Student: Which surface of this plant autophagy-related protein does the nanobody cover?

Target: MAKSSFKLEHPLERRQAEAARIREKYPDRIPVIVEKAERSDIPDIDKKKYLVPADLTVGQFVYVVRKRIKLSAEKAIFIFVKNTLPSTAAMMSAIYEESKDEDGFLYMTYSGENTFGSM

Starting nanobody: QVQLVESGGGLVQAGGSLRLSCAASGRISSINEMGWFRQAPGKEREFVAAIILSSGNTYYADSVKGRFTISRDNAKNTVYLQMNSLKPEDTAVYYCAAREYRGVDGWLRITFYWGQGTQVTVSS

The predicted pose of the binder on its target:
């Protein structure tokens, strides 16, 4: 069972409506929800909701997340989609088409560990 | 609203050097990051190097670490890519890129601006 706090705070119908609204207003963007893995001690992110270009790579987005959490340069960060590590060379558009949620958002979870912390 | 103009590409022998420049104009105060990508024929556009404008921190693809250096001239809104010890596999069109982050409707919108590209050809 996924433990997304965004999903717990917002009913599916509201999430679907927001995804439809934001996709209509910004059709050249992919709506991504970024959340911290439950057991990671990595810093909290100050912003969860991102509109990213279709051709942004996963690796480029990882650098964005590092900046938002102000992670020290020597510390590792890993970003998961549906509990797997996507290729950093993959385009966000490809990840979106493969792994978007039923609500229309792409959910990504970040952690300081390269194994999803709920082993 | 942001324009990026590259220069400095050309033909060079393996082991040689080139310096690329990217001049930014327009609404440049909104730009958070500048950098370089490259695309060889039949391949995907790949990251090369980036510099964060507020901190000066730099990032490099593993394939260019130790050979390429990104730098900036804040007074001229220009970034440079010094490319040393060039190899034939560095042959590509090099694109300057700039990234803007803007809050809109409760979301953080990310925008990329791209230059026209400059050809770098490294002969063996």
């Amino acid at each position: 069972m996924a433990k997304s706090s965004f999903k717990l705070e917002h009913p599916l119908e509201r999430r679907q409506a927001e995804a439809a609204r934001i996709r209509e207003k910004y059709p050249d963007r992919i709506p991504v929800i970024v959340e911290k893995a439950e057991r990671s001690d990595i810093p909290d992110i100050d912003k969860k909701k991102y509109l990213v270009p279709a051709d942004l790579t996963v690796g480029q987005f990882v650098y964005v997340v590092r900046k938002r959490i102000k992670l020290s340069a020597e510390k590792a960060i890993f970003i998961f989609v549906k509990n797997t590590l996507p290729s950093t060379a993959a385009m966000m558009s490809a990840i979106y088409e493969e792994s978007k949620d039923e609500d229309g958002f792409l959910y990504m979870t970040y952690s300081g560990e390269n194994t999803f912390g709920s082993m | 609203q942001v324009q990026l103009v590259e220069s400095g590409g050309g033909l060079v022998q393996a082991g040689g050097s080139l310096r690329l420049s990217c001049a930014a104009s327009g609404r440049i105060s909104s730009i958070n990051e500048m950098g370089w990508f490259r695309q060889a024929p039949g391949k995907e556009r790949e990251f090369v190097a980036a510099i964060i404008l507020s901190s000066g921190n730099t990032y490099y693809a593993d394939s260019v670490k130790g050979r390429f250096t990104i730098s900036r001239d804040n007074a001229k809104n220009t970034v440079y890519l010094q490319m040393n010890s060039l190899k034939p596999e560095d042959t590509a069109v090099y694109y300057c890129a700039a990234r803007e982050y803007r809050g809109v409707d409760g979301w953080l919108r990310i925008t990329f601006y791209w230059g026209q590209g400059t050809q770098v050809t490294v002969s063996s």

Tutor: It covers a target strand, Lys49 to Pro53, and the mostly hydrophobic hollows on either side, rimmed by lysines and arginines. The binder's CDR3 loop runs along that strand. Numbering is sequential along each chain, not by an antibody scheme. All structures and effects on binding here are computed, not measured.

Student: What does Trp107→Phe do in the binder?

Tutor: Trp107 fills a pocket lined by target Ile22, Pro31, Ile33, Lys49, Tyr50, Leu51 and Phe105, and hydrogen-bonds to Glu18. The swap is a large predicted loss, with no reliable placement of the binder. In this setting, the smaller ring may fill too little space, and it cannot donate that hydrogen bond.

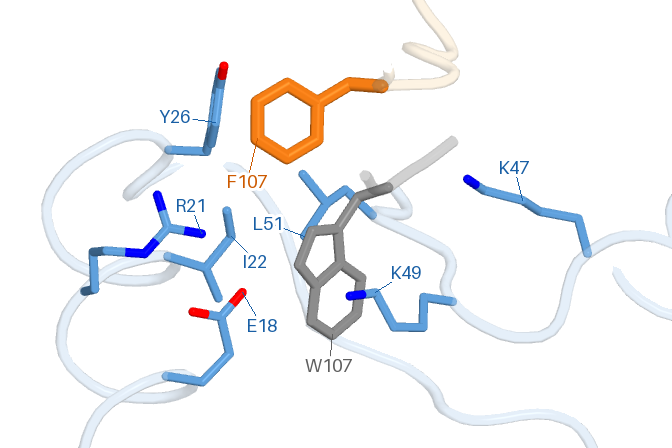
Trp107→Phe overlaid on the earlier pose, with the old side chain gray, the new one orange, and target residues including Glu18, Ile22 and Leu51 blue. Dashes in these pictures mark polar contacts in a single prediction; the text counts only contacts that most of the models share.

Student: And Leu108→Ala?

Tutor: Leu108 touches target Lys47, Tyr50 and Arg68, while its backbone hydrogen-bonds with Lys49 and Leu51. The variant ranks about level, so the starting design stays. Alanine keeps the backbone bonds, and binder Tyr101 takes over contact with Arg68, suggesting that leucine's bulk is dispensable.

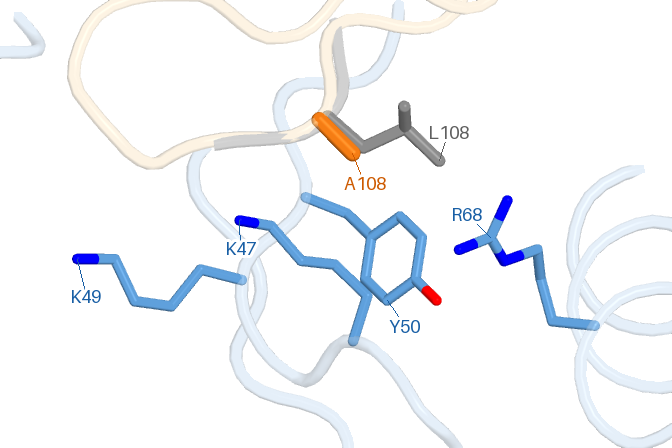
Leu108→Ala beside target Lys47, Tyr50 and Arg68.

Student: What about Trp107→Tyr?

Tutor: This again replaces the large ring in the pocket by target Glu18. It is expected to reduce affinity sharply, and the binding geometry becomes uncertain. Tyrosine can donate a hydrogen bond, but its hydroxyl may be poorly placed here.

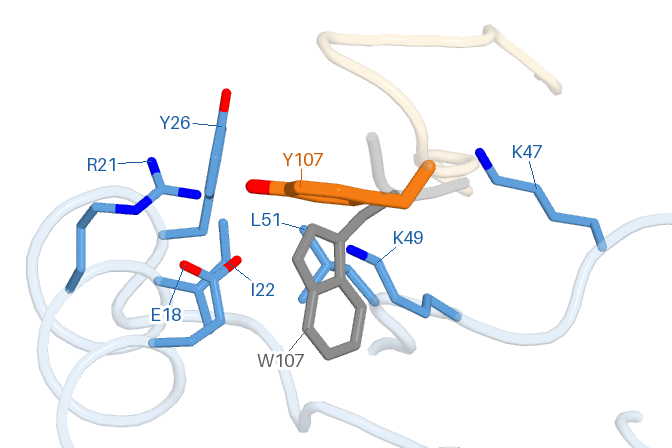
Trp107→Tyr overlaid on the earlier pose, near target Glu18, Ile22 and Leu51.

Student: How does Leu108→Tyr fare?

Tutor: It replaces the leucine lying against target Lys47, Tyr50 and Arg68, with no appreciable predicted change. Tyrosine keeps the backbone bonds and hydrogen-bonds to Arg68, but leaves Lys47. The position appears tolerant of size.

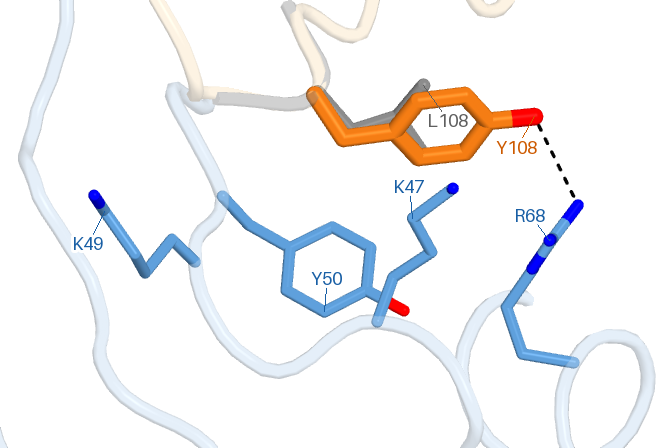
Leu108→Tyr with target Lys47, Tyr50 and Arg68.

Student: Suppose we reverse a charge with Asp105→Arg?

Tutor: Binder Asp105 forms a salt bridge with target Lys25 and a hydrogen bond to Tyr26. The ranking hardly moves. Arginine loses both and sits near the positive Arg21 and Lys25, so the contacts don't readily explain this result.

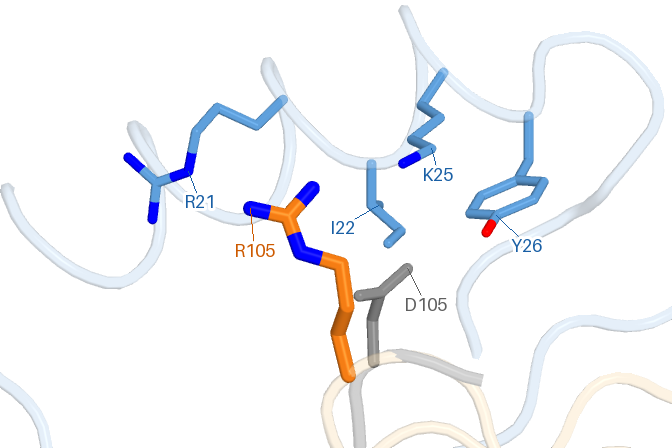
Asp105→Arg near target Arg21, Lys25 and Tyr26.

Student: What happens with Asn57→Ser + Tyr59→Met + Leu108→Ala + Arg109→Leu?

Tutor: Asn57 has no lasting target contact, Tyr59 touches Tyr63, and Leu108 sits as before. Arg109 lies against target Tyr26, Leu51 and the like-charged Arg29. Predicted affinity is essentially unchanged. Ser57 stays out of contact, Met59 adds Arg66, Ala108 loses Arg68, and Leu109 sheds the repulsion but also Tyr26. These effects may cancel, or each may be small.

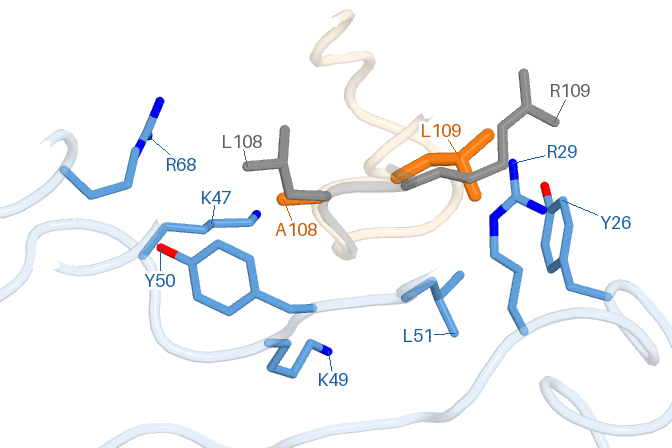
Leu108→Ala + Arg109→Leu among target Tyr26, Arg29, Tyr50 and Arg68.

Student: And Trp107→Met?

Tutor: Here the tryptophan between target Ile22 and Leu51 gives way to a flexible chain. The variant ranks far lower and has no dependable docked position. Methionine is hydrophobic, but probably lacks the breadth and rigidity to anchor this loop.

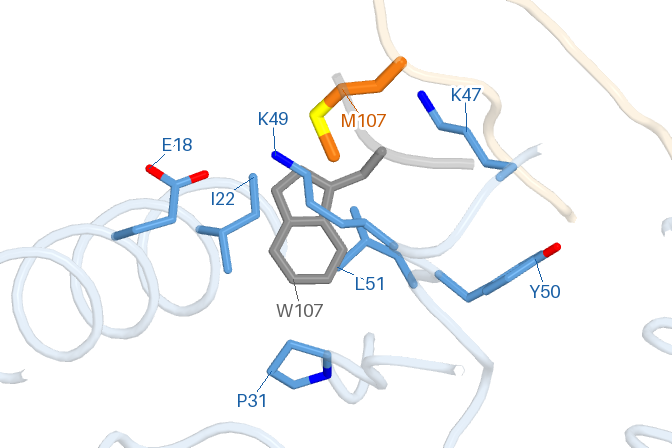
Trp107→Met overlaid on the earlier pose, near target Ile22, Pro31 and Leu51.

Student: What does Gly106→Asp bring?

Tutor: Gly106 makes a backbone hydrogen bond to target Lys47. The swap is predicted to be neutral. Aspartate keeps that bond and adds salt bridges to Lys47 and Lys49, whose benefit may be offset by the cost of displacing water.

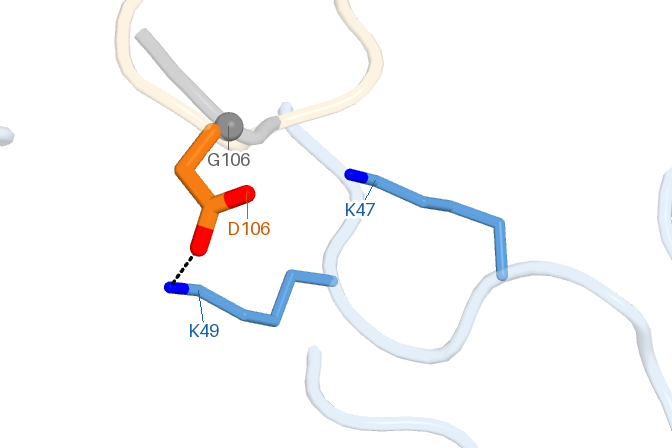
Gly106→Asp beside target Lys47 and Lys49.

Student: How about Val104→Thr?

Tutor: Val104 rests against target Tyr26. The variant ranks much the same, so the start is still the best design so far. The similarly shaped threonine keeps that contact and adds a hydrogen bond to Tyr26, while binder Asp105 reaches Arg21. These polar additions seem to be worth little.

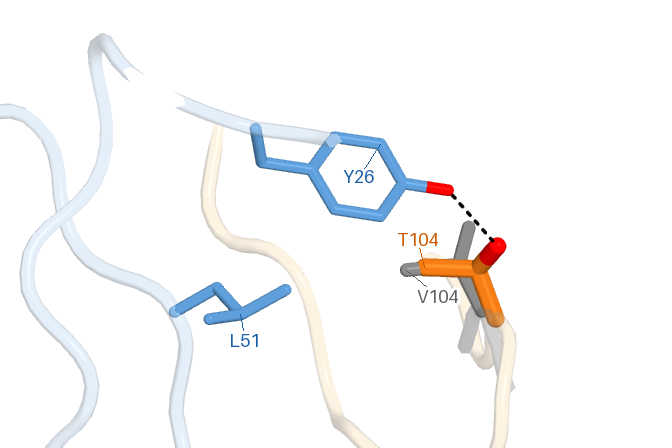
Val104→Thr with target Tyr26 and Leu51.

Student: What about Ile52→Leu + Trp107→Met + Leu108→Ile + Phe112→Ile?

Tutor: Ile52 touches target Lys67, Trp107 fills its pocket, Leu108 pairs with the strand, and Phe112 covers Pro53 and Leu56. The set gives a large predicted loss and no trustworthy complex. Met107 alone does likewise, so it could suffice, leaving the other swaps unjudged.

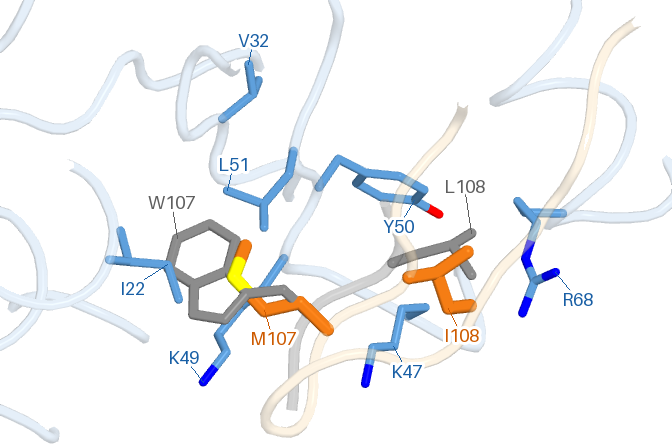
Trp107→Met + Leu108→Ile overlaid on the earlier pose, near target Ile22, Tyr50 and Arg68.

Student: And Val104→Ala + Gly106→Val + Ile110→Gln + Phe112→Tyr?

Tutor: Val104 meets target Tyr26, Gly106 meets Lys47, and Phe112 meets Pro53 and Leu56. Ile110 nestles among Val52, Pro53, Phe61 and Val64, with backbone bonds to Arg29 and Leu51. Affinity is expected to be greatly reduced, and the binder's position is unresolved. Polar glutamine in a greasy hollow is a plausible cause, though no swap is isolated.

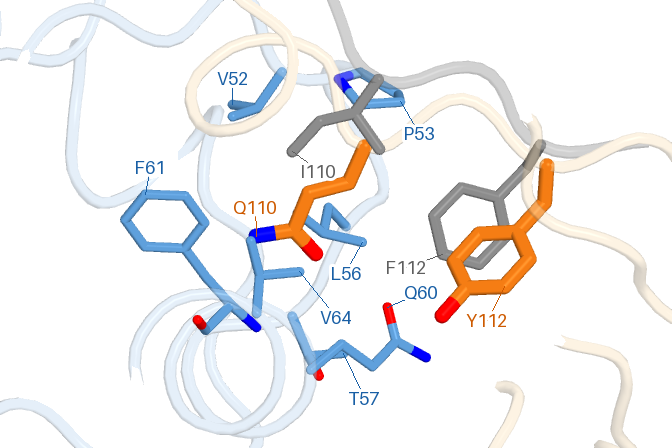
Ile110→Gln + Phe112→Tyr overlaid on the earlier pose, near target Val52, Pro53, Leu56 and Phe61.

Student: What does Arg109→Tyr do?

Tutor: Arg109 touches target Tyr26 and Leu51, with its positive charge close to Arg29. This swap is expected to enhance affinity, and the variant becomes the best design so far. Tyrosine keeps all three contacts and hydrogen-bonds to Arg29, while binder Phe112 gains Val64. Removing the repulsion while keeping the packing probably helps.

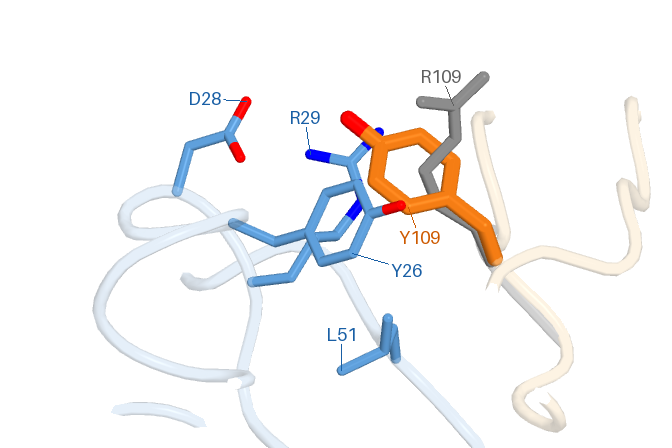
Arg109→Tyr among target Tyr26, Arg29 and Leu51.

Student: From there, what about Tyr109→Met?

Tutor: Tyr109 has those three contacts and the hydrogen bond to target Arg29. Methionine ranks about equal, so tyrosine is retained. It touches the same residues without the bond, suggesting that an uncharged side chain spanning them is enough. Leu109, in the earlier neutral combination, misses Tyr26.

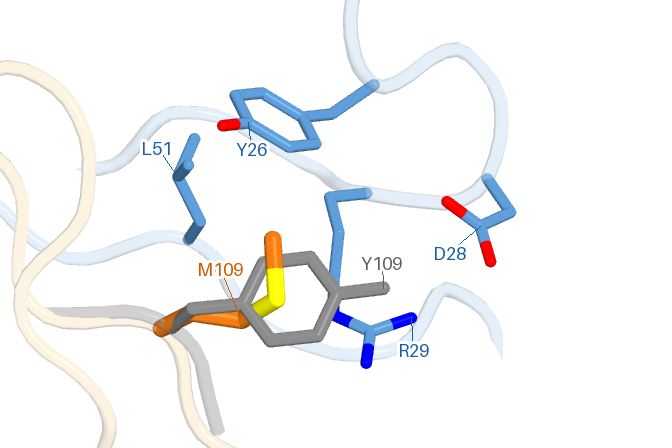
Tyr109→Met among target Tyr26, Arg29 and Leu51.

Student: How does Tyr101→Ile + Val104→Trp + Asp105→Tyr + Gly106→Gln fare?

Tutor: Tyr101 touches target Val64, Val104 touches Tyr26, Asp105 bonds to Lys25 and Tyr26, and Gly106 bonds to Lys47. This ranks far below the best design so far, with no credible binding arrangement. Three larger neighbours might crowd or reshape the loop, but the cause cannot be pinned on one swap.

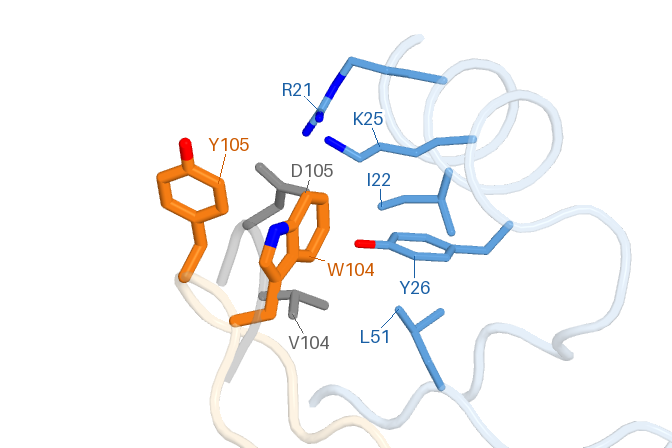
Val104→Trp + Asp105→Tyr near target Arg21, Lys25 and Tyr26.

Student: And Glu33→Asp + Arg99→Glu + Trp107→Phe + Leu108→Glu?

Tutor: Binder Glu33 and Arg99 both touch target Tyr63, Glu33 with a hydrogen bond. Trp107 occupies the pocket by Glu18, and Leu108 lies against Lys47, Tyr50 and Arg68. The combination is a predicted gain and is carried forward.

Asp33 and Glu99 form salt bridges with target Lys67, and Glu108 forms one with Arg68 while keeping its backbone bonds. Binder Ala50 now meets Tyr63. Phe107 sits in the pocket, without the Glu18 hydrogen bond or contact with Pro31 and Ile33. Since Phe107 alone is a large predicted loss in the starting design, its effect seems to depend on context. Better charge matching may compensate, but no single swap can take the credit.

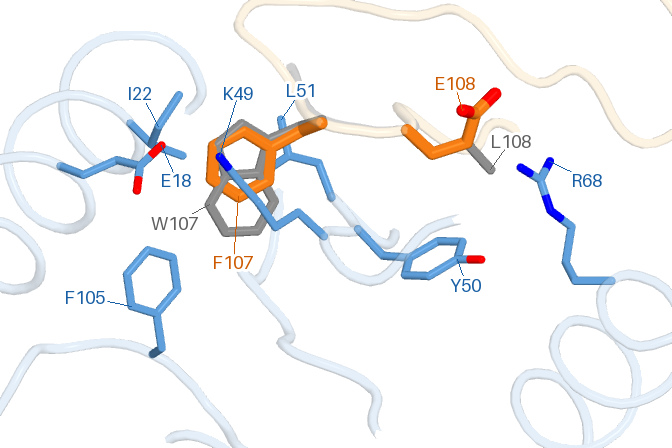
Trp107→Phe + Leu108→Glu near target Glu18, Ile22, Tyr50 and Arg68.

Student: Which design is best overall?

Tutor: That one, carrying Glu33→Asp + Arg99→Glu + Trp107→Phe + Leu108→Glu + Arg109→Tyr. It ranks far higher than the start, though its predicted interface is only moderately certain.

Final nanobody: QVQLVESGGGLVQAGGSLRLSCAASGRISSINDMGWFRQAPGKEREFVAAIILSSGNTYYADSVKGRFTISRDNAKNTVYLQMNSLKPEDTAVYYCAAEEYRGVDGFEYITFYWGQGTQVTVSS

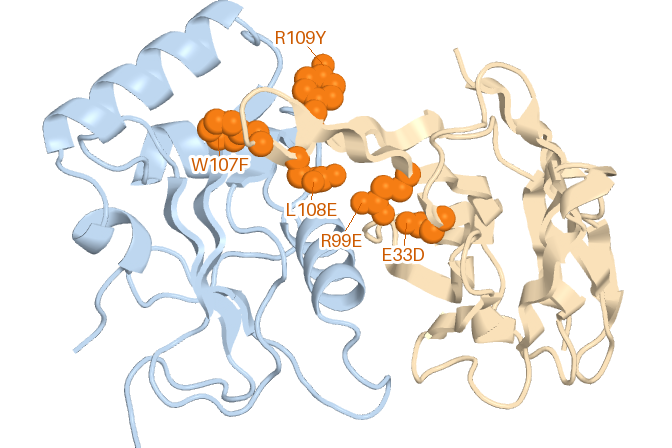
The whole final complex, with the target pale blue, the binder pale orange, and side chains that differ from the start as orange spheres.

Student: So what does this target want from a binder?

Tutor: The predictions favor a loop whose backbone, at binder positions 108 and 110, pairs with target Lys49 and Leu51. Position 107 needs an aromatic anchor in the pocket by target Ile22: tryptophan in the starting context, or phenylalanine alongside the other final swaps. Hydrophobic Ile110 and Phe112 appear worth keeping, although neither is changed alone. Position 109 favors an uncharged side chain spanning target Tyr26, Arg29 and Leu51, such as tyrosine or methionine. Acidic residues at 33, 99 and 108, facing target Lys67 and Arg68, are favored as part of a set.

The predictions argue against shrinking Trp107 on its own, placing a positive charge at 109, or remodelling 104 to 106 with several bulky residues at once. Extra polar contacts from 104 or 106 bring no predicted gain by themselves.